# Designing a minibinder for RQC P-site tRNA stabilizing factor

The target is RQC P-site tRNA stabilizing factor from Listeria innocua serovar 6a.

Target sequence: MATTMRLDKYLKVSRLIKRRTVAKEVAEKGRIAVNGVTAKPGTNVKSGDELVIRFGPKIVTAKIERLEENAKKEQATEMYTILKEERTDESR

Starting binder: QRRERAGGPKAARFRLRLYLLMEAGADSPEIRRLRRLAERFEYRPETMTEADAREALRLIDEVQ

The predicted pose of the binder on its target:
Amino acid sequence: MATTMRLDKYLKVSRLIKRRTVAKEVAEKGRIAVNGVTAKPGTNVKSGDELVIRFGPKIVTAKIERLEENAKKEQATEMYTILKEERTDESR
Amino acid sequence: QRRERAGGPKAARFRLRLYLLMEAGADSPEIRRLRRLAERFEYRPETMTEADAREALRLIDEVQ
Repeated sequence: MATTMRLDKYLKVSRLIKRRTVAKEVAEKGRIAVNGVTAKPGTNVKSGDELVIRFGPKIVTAKIERLEENAKKEQATEMYTILKEERTDESR
Repeated sequence: QRRERAGGPKAARFRLRLYLLMEAGADSPEIRRLRRLAERFEYRPETMTEADAREALRLIDEVQ
């Protein structure tokens, strides 16, 4: 039972990103904030944390529901909930 | 004013996975095809068939 997990590992085990090296690259670019603080690959995350992920004008906010080190594919989708999706380049 | 976007939570998860893949700088014929399908899904959903949607889901699992 894990209480925290590295962000790069979390992205992999939740199957948001297949390869851990890719997860490290994305996090290293500063595109992901954890509870409002820009994160790094080794940033520890826990249940209840809020991830804000920015892709150019697109912003996705997700909540970490649980940490599972050995989640099966079906369980991985239960590890997070997408709270909202936004675009910053829309004037309204 | 709410955009007409396909699906609910499953579609949102699909888009997030695709955005992360694209941010990683991945570039392949399969990823470019996924991108085009995702753009059609987002902006011209009336042009998408069930076969197109099934292919997008297959491709995103394949390239990850």

All structures and binding effects here are computed predictions; none has been measured.

## The binder's first helix and chain ends

Round 1 takes the starting binder as its template. Its loop residue R5 only grazes target E85. What does R5K do?

Prediction: The change is neutral. Lysine makes no lasting contact, and there was probably little to lose. The template stays.

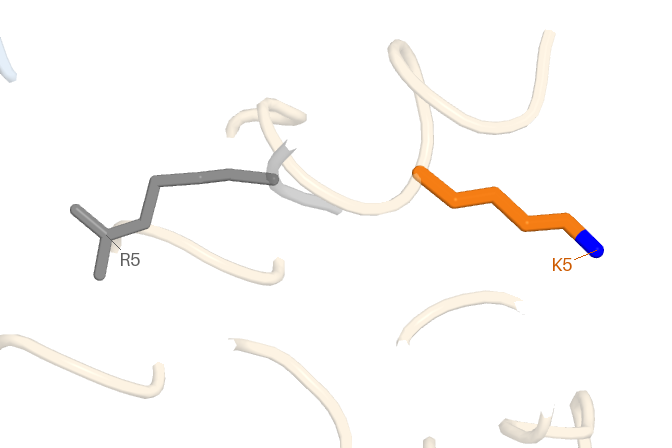
R5K, with the old side chain gray and the new one orange; target residues, blue in other close-ups, are too distant to be drawn. These views use one predicted model apiece and draw its polar contacts as dashes; some don't hold up in repeat predictions, and the text doesn't count them.

Round 2 combines A12M and E23D in the first helix. Binder A12 rests against target I82, while E23 forms a salt bridge with target R31, touches F55 and makes a backbone hydrogen bond with K29. How does the pair fare?

Prediction: The effect is strongly negative, and no reliable binding arrangement emerges. Methionine may crowd I82, or the shorter aspartate may fall short of its partners.

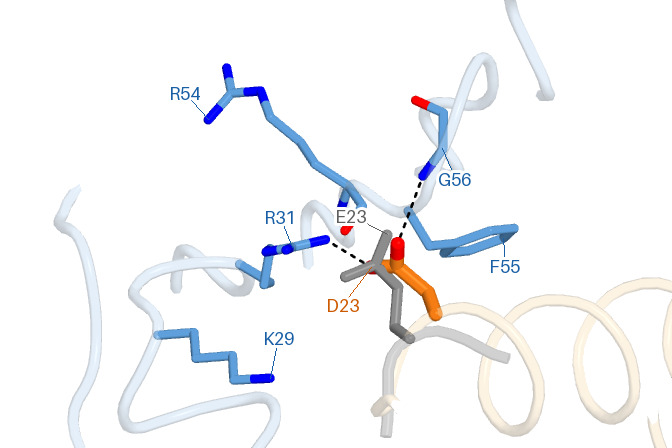
E23D beside target K29, R31 and F55.

In round 3, binder R15 is paired with target E85, and Y19 lies against target F55, K58 and V60. What follows from R15D with Y19F?

Prediction: The complex is greatly destabilized, its geometry uncertain. Aspartate could repel E85, though the missing tyrosine hydroxyl cannot be ruled out as a cause.

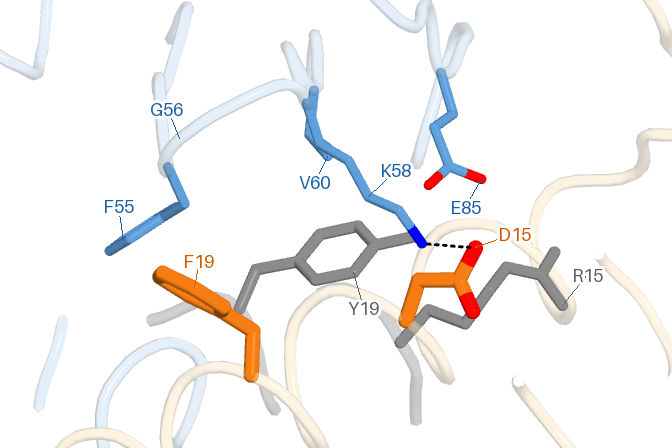
Y19F and R15D near target F55, K58, V60 and E85.

Round 4 tries Y19T with Q64V. Besides the tyrosine's patch, this involves the binder's last residue, which touches target K18. What happens?

Prediction: The pair is highly deleterious, and the binder cannot be placed with confidence. Threonine is short and poorly suited to helices, but either change could be responsible.

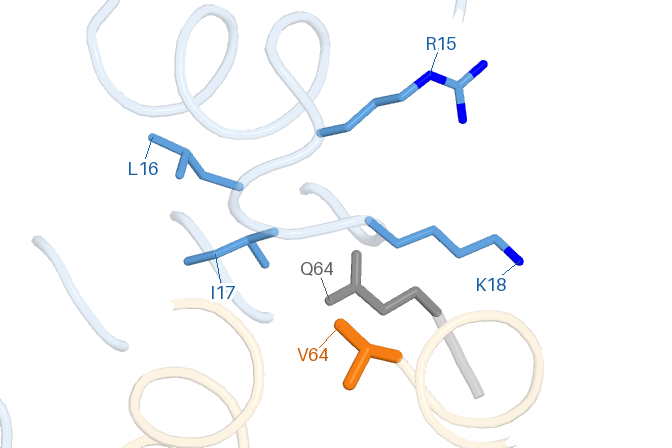
Q64V near target R15, L16, I17 and K18.

For round 5, binder R17 leans on target L16, and A24 brushes target V22, V26 and K29. How do R17Y and A24V affect the model?

Prediction: The effect is negative, with no dependable docking. Both bring bulk close to the backbone, which might disturb the helix's fit.

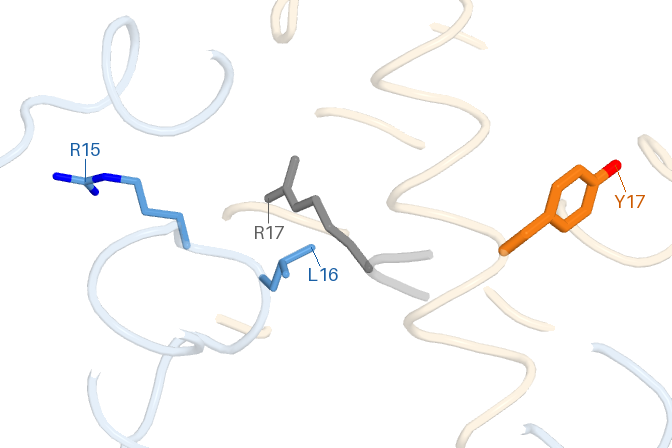
R17Y, overlaid on the template's pose, near target R15 and L16.

Round 6 joins R13Q to E23P. Binder R13 lies along target T77, Y80 and I82, and E23 meets K29, R31 and F55. What is the result?

Prediction: These changes severely destabilize the complex, leaving its structure unresolved. Proline lacks the backbone NH that a helix uses for hydrogen bonding, and glutamine may cover less surface than arginine.

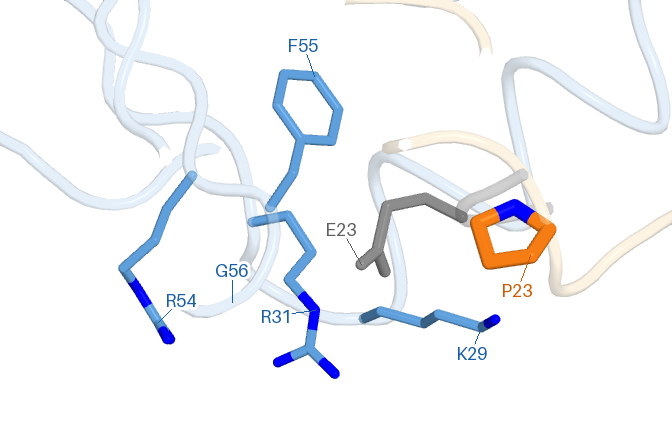
E23P, overlaid on the template's pose, near target K29, R31 and F55.

In round 7, binder R3 skims target R87 and E62 skims target K18. What about R3L with E62D?

Prediction: Together they are neutral, so the starting design remains the template. Neither new residue keeps a contact, suggesting that the old side chains contributed little.

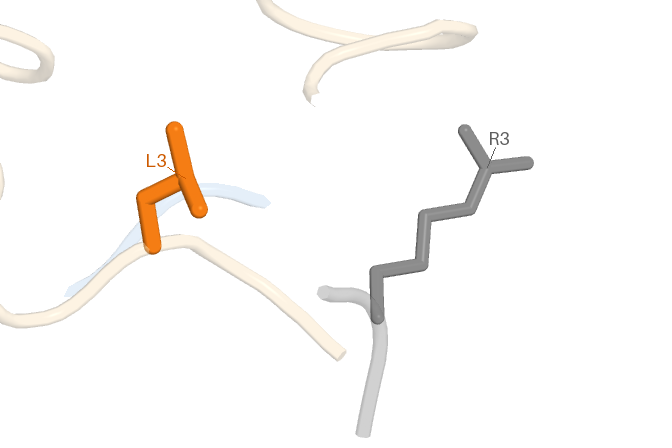
R3L, with no target residue near enough to show.

## Around the target's K58 and E85

Round 8 tests Y19E alone, replacing the binder ring that covers target F55, K58 and V60. How does an acid fare there?

Prediction: The change is neutral and is not kept. Glutamate loses V60 but still touches F55 and forms a salt bridge with K58, while binder D61 gains a backbone hydrogen bond with target K18. These gains plausibly offset the lost ring.

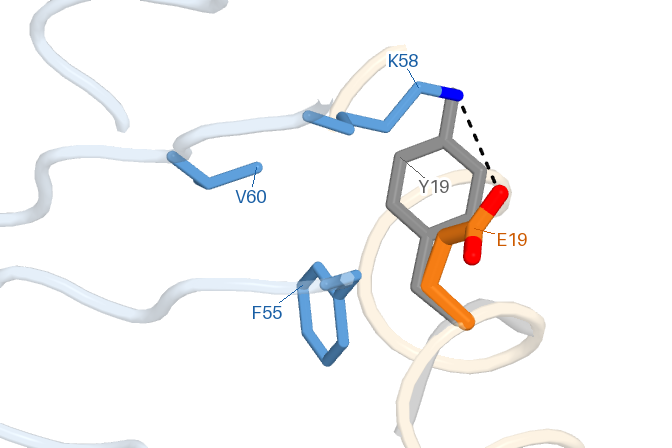
Y19E with target F55, K58 and V60.

Round 9 makes the single change R15Q, at the binder arginine paired with target E85. What does an uncharged, polar side chain do?

Prediction: It is strongly deleterious, and no trustworthy complex forms. The salt bridge appears important, and its loss could by itself account for round 3.

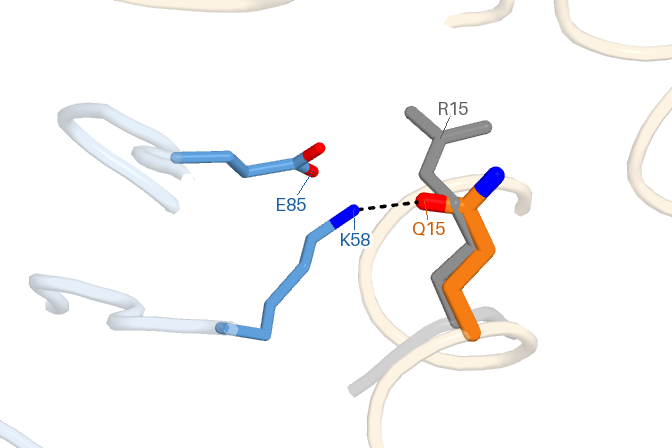
R15Q near target K58 and E85.

Round 10 combines R15K and E23P, altering the binder's partners for target E85 and R31. What is the effect?

Prediction: It is sharply negative, again without a settled pose. Lysine keeps the charge, but with proline present we cannot tell whether it can stand in for arginine.

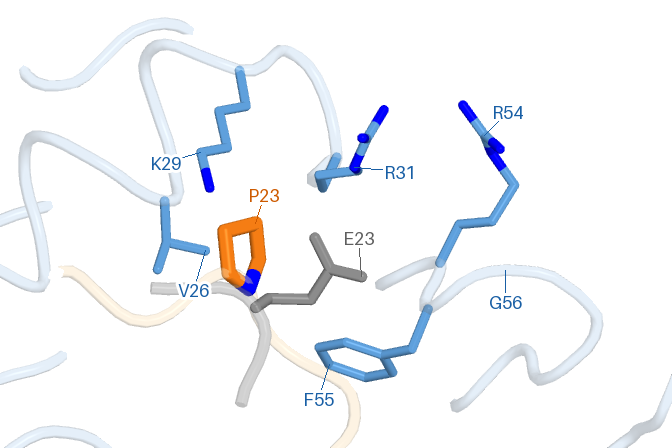
E23P, overlaid on the template's pose, near target V26, K29, R31 and F55.

## The first helix's packing face

Round 11 brings R5T and L16H. Binder R5 scarcely reaches target E85, while binder L16 nestles among target L16, I53, F55, V60 and I82. How does the complex respond?

Prediction: It is heavily destabilized, and the binder's position becomes unclear. A polar histidine in that hydrophobic pocket is the likelier cause, though it is not tested alone.

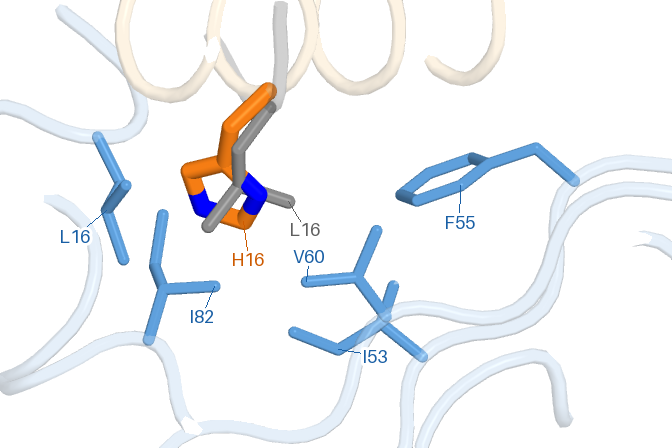
L16H, overlaid on the template's pose, among target L16, I53, F55, V60 and I82.

In round 12, binder R13 spans target T77, Y80 and I82, and V63 has no regular partner. What do R13A and V63L do?

Prediction: The pair is very deleterious and yields no convincing arrangement. As in round 6, shortening R13 may sacrifice packing, but both rounds include a second change.

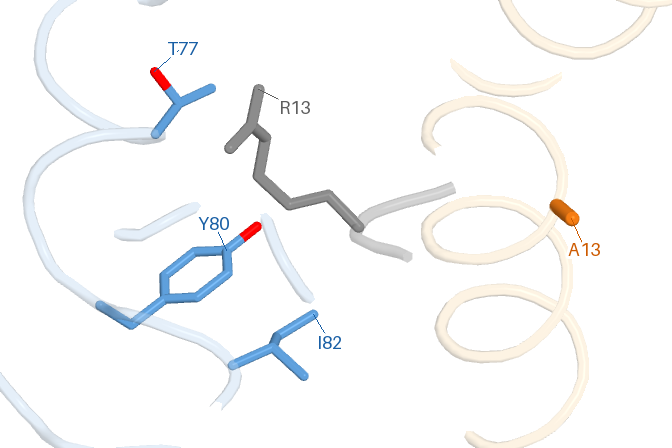
R13A, overlaid on the template's pose, near target T77, Y80 and I82.

Round 13 tries E23L. The binder's glutamate has its salt bridge to target R31, its hydrogen bond with K29 and its contact with F55. What does leucine do here?

Prediction: The change is beneficial, and this design becomes the template. Leucine sits against target V26, R31 and F55. Binder L20 also reaches target I53, and binder E42 gains a salt bridge with target R87. The site seems to reward nonpolar packing over charge pairing, with even R31 offering a hydrocarbon stem to lean on.

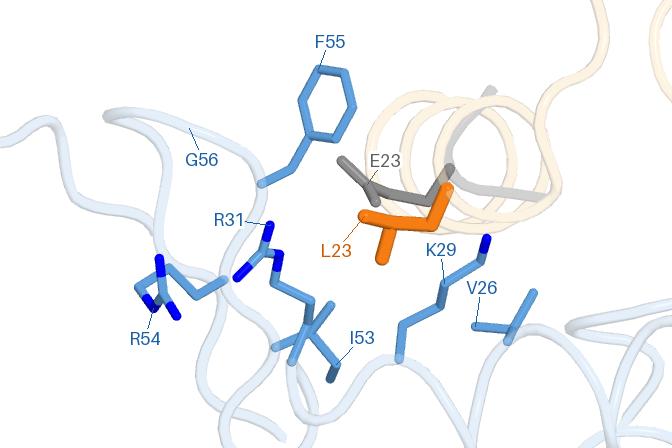
E23L with target V26, K29, R31 and F55.

Round 14 adds A12K and A24E to that template. Binder A12 touches target I82, and A24 lightly meets V22, E25 and V26. What comes of two new charges?

Prediction: Their effect is negative. K12 touches target I82 and E85. E24 touches V22 and makes a backbone hydrogen bond with K29, and binder Y19 gains a hydrogen bond to K58. However, E24 lies close to target E25, and repulsion there, or crowding at position 12, may outweigh the gains.

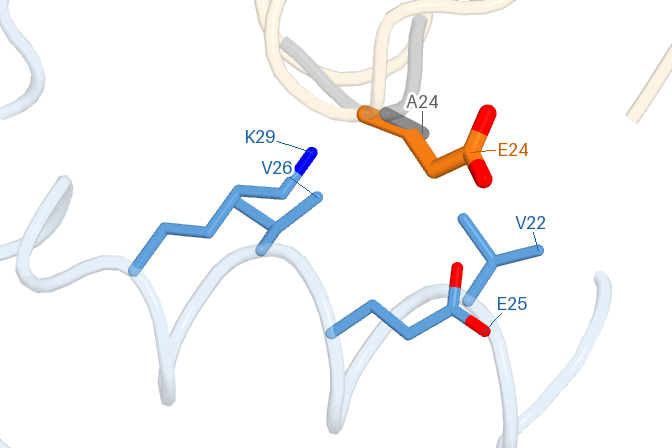
A24E beside target V22, E25, V26 and K29.

## The target's last strand and the V26 patch

Round 15 pairs E4K with E42Y. Binder E4, in a strand, has no stable contact, while E42, in the second helix, forms salt bridges with target K58 and R87. How does this combination fare?

Prediction: It greatly stabilizes the complex and becomes the template. Y42 lies against target E85 and R87. Binder R3 and K4 form backbone-to-backbone hydrogen bonds with E85, and R5 touches target I82 and hydrogen bonds to its backbone. The binder's strand appears to pair with the target's. Removing acids near E85 may help, but neither change can be credited alone.

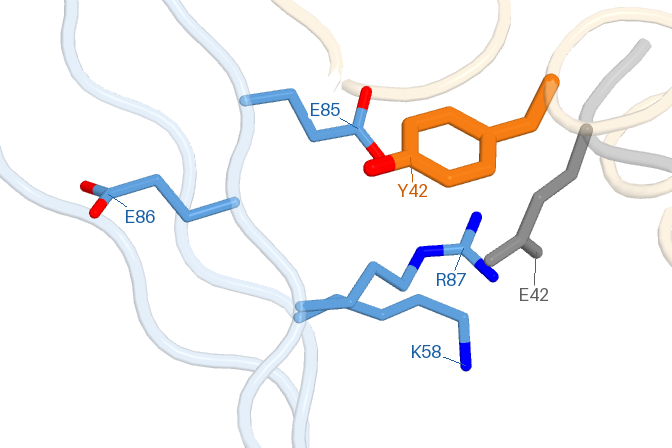
E42Y with target K58, E85, E86 and R87.

Round 16 tries R5K with A12L. Both binder positions now touch target I82, with R5 also bonded to its backbone. What happens?

Prediction: The effect is strongly negative. L12 contacts target I82 and E85, but K5 loses its hold, and the backbone bonds from binder R3 and K4 to E85 vanish. Leucine may wedge the strands apart, or arginine may now be needed: the neutral R5K of round 1 came before this pairing existed.

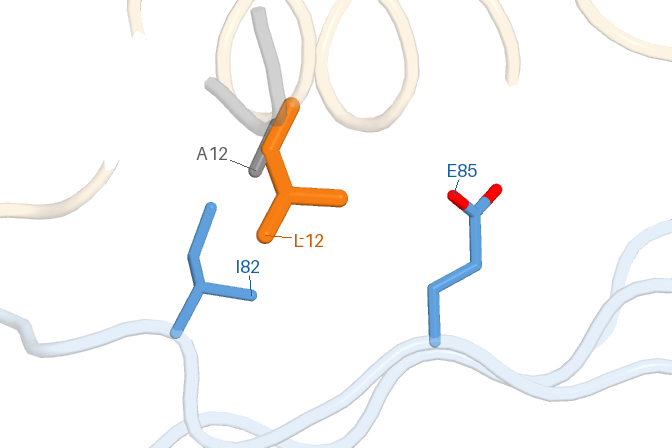
A12L near target I82 and E85.

Round 17 makes L23E, where the binder's leucine meets target V26, R31 and F55. What does restoring glutamate do?

Prediction: It is highly deleterious, and the template stays. Glutamate keeps those neighbors and regains the R31 salt bridge and K29 hydrogen bond, so the contacts alone do not explain the drop. The cost of partly burying a charge could, in agreement with round 13.

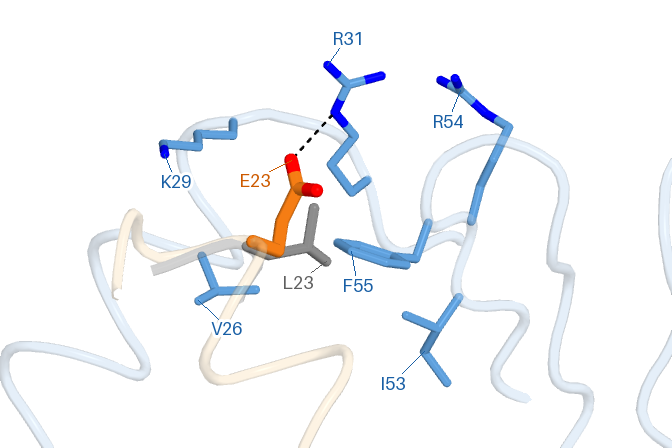
L23E with target V26, K29, R31 and F55.

## What the target wants

The best design comes from round 15. It carries E4K, E23L and E42Y, and is predicted to bind far better than the start.

Final binder: QRRKRAGGPKAARFRLRLYLLMLAGADSPEIRRLRRLAERFYYRPETMTEADAREALRLIDEVQ

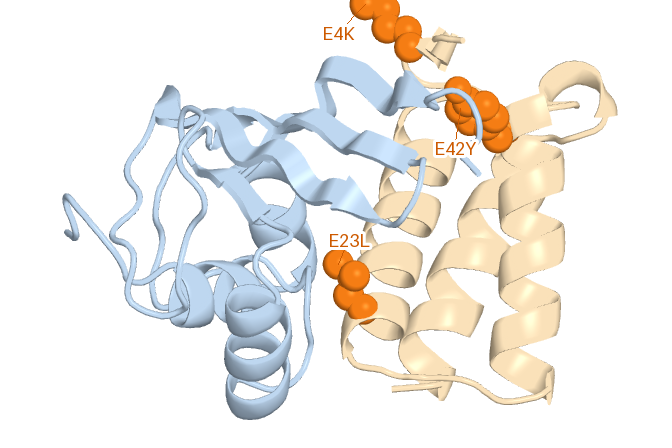
The final complex, with the target pale blue, the binder pale orange and the changed side chains as orange spheres.

The predictions favor a hydrophobic helical face, with binder L16 and L20 against the surface around target L16 and I53, and leucine at position 23 against V26, R31 and F55. Along the target's last strand, they favor binder R15 paired with E85, backbone pairing through positions 3 and 4, R5 at I82, and Y42 and Y43 against R87. Position 19 accepts tyrosine or, in the starting design, glutamate.

The clearest things to avoid in these models are losing the charge at binder position 15 and returning an acid to position 23. Paired changes also caution, less firmly, against enlarging A12 or A24, shortening R13, placing a polar residue at 16, or putting proline in the first helix.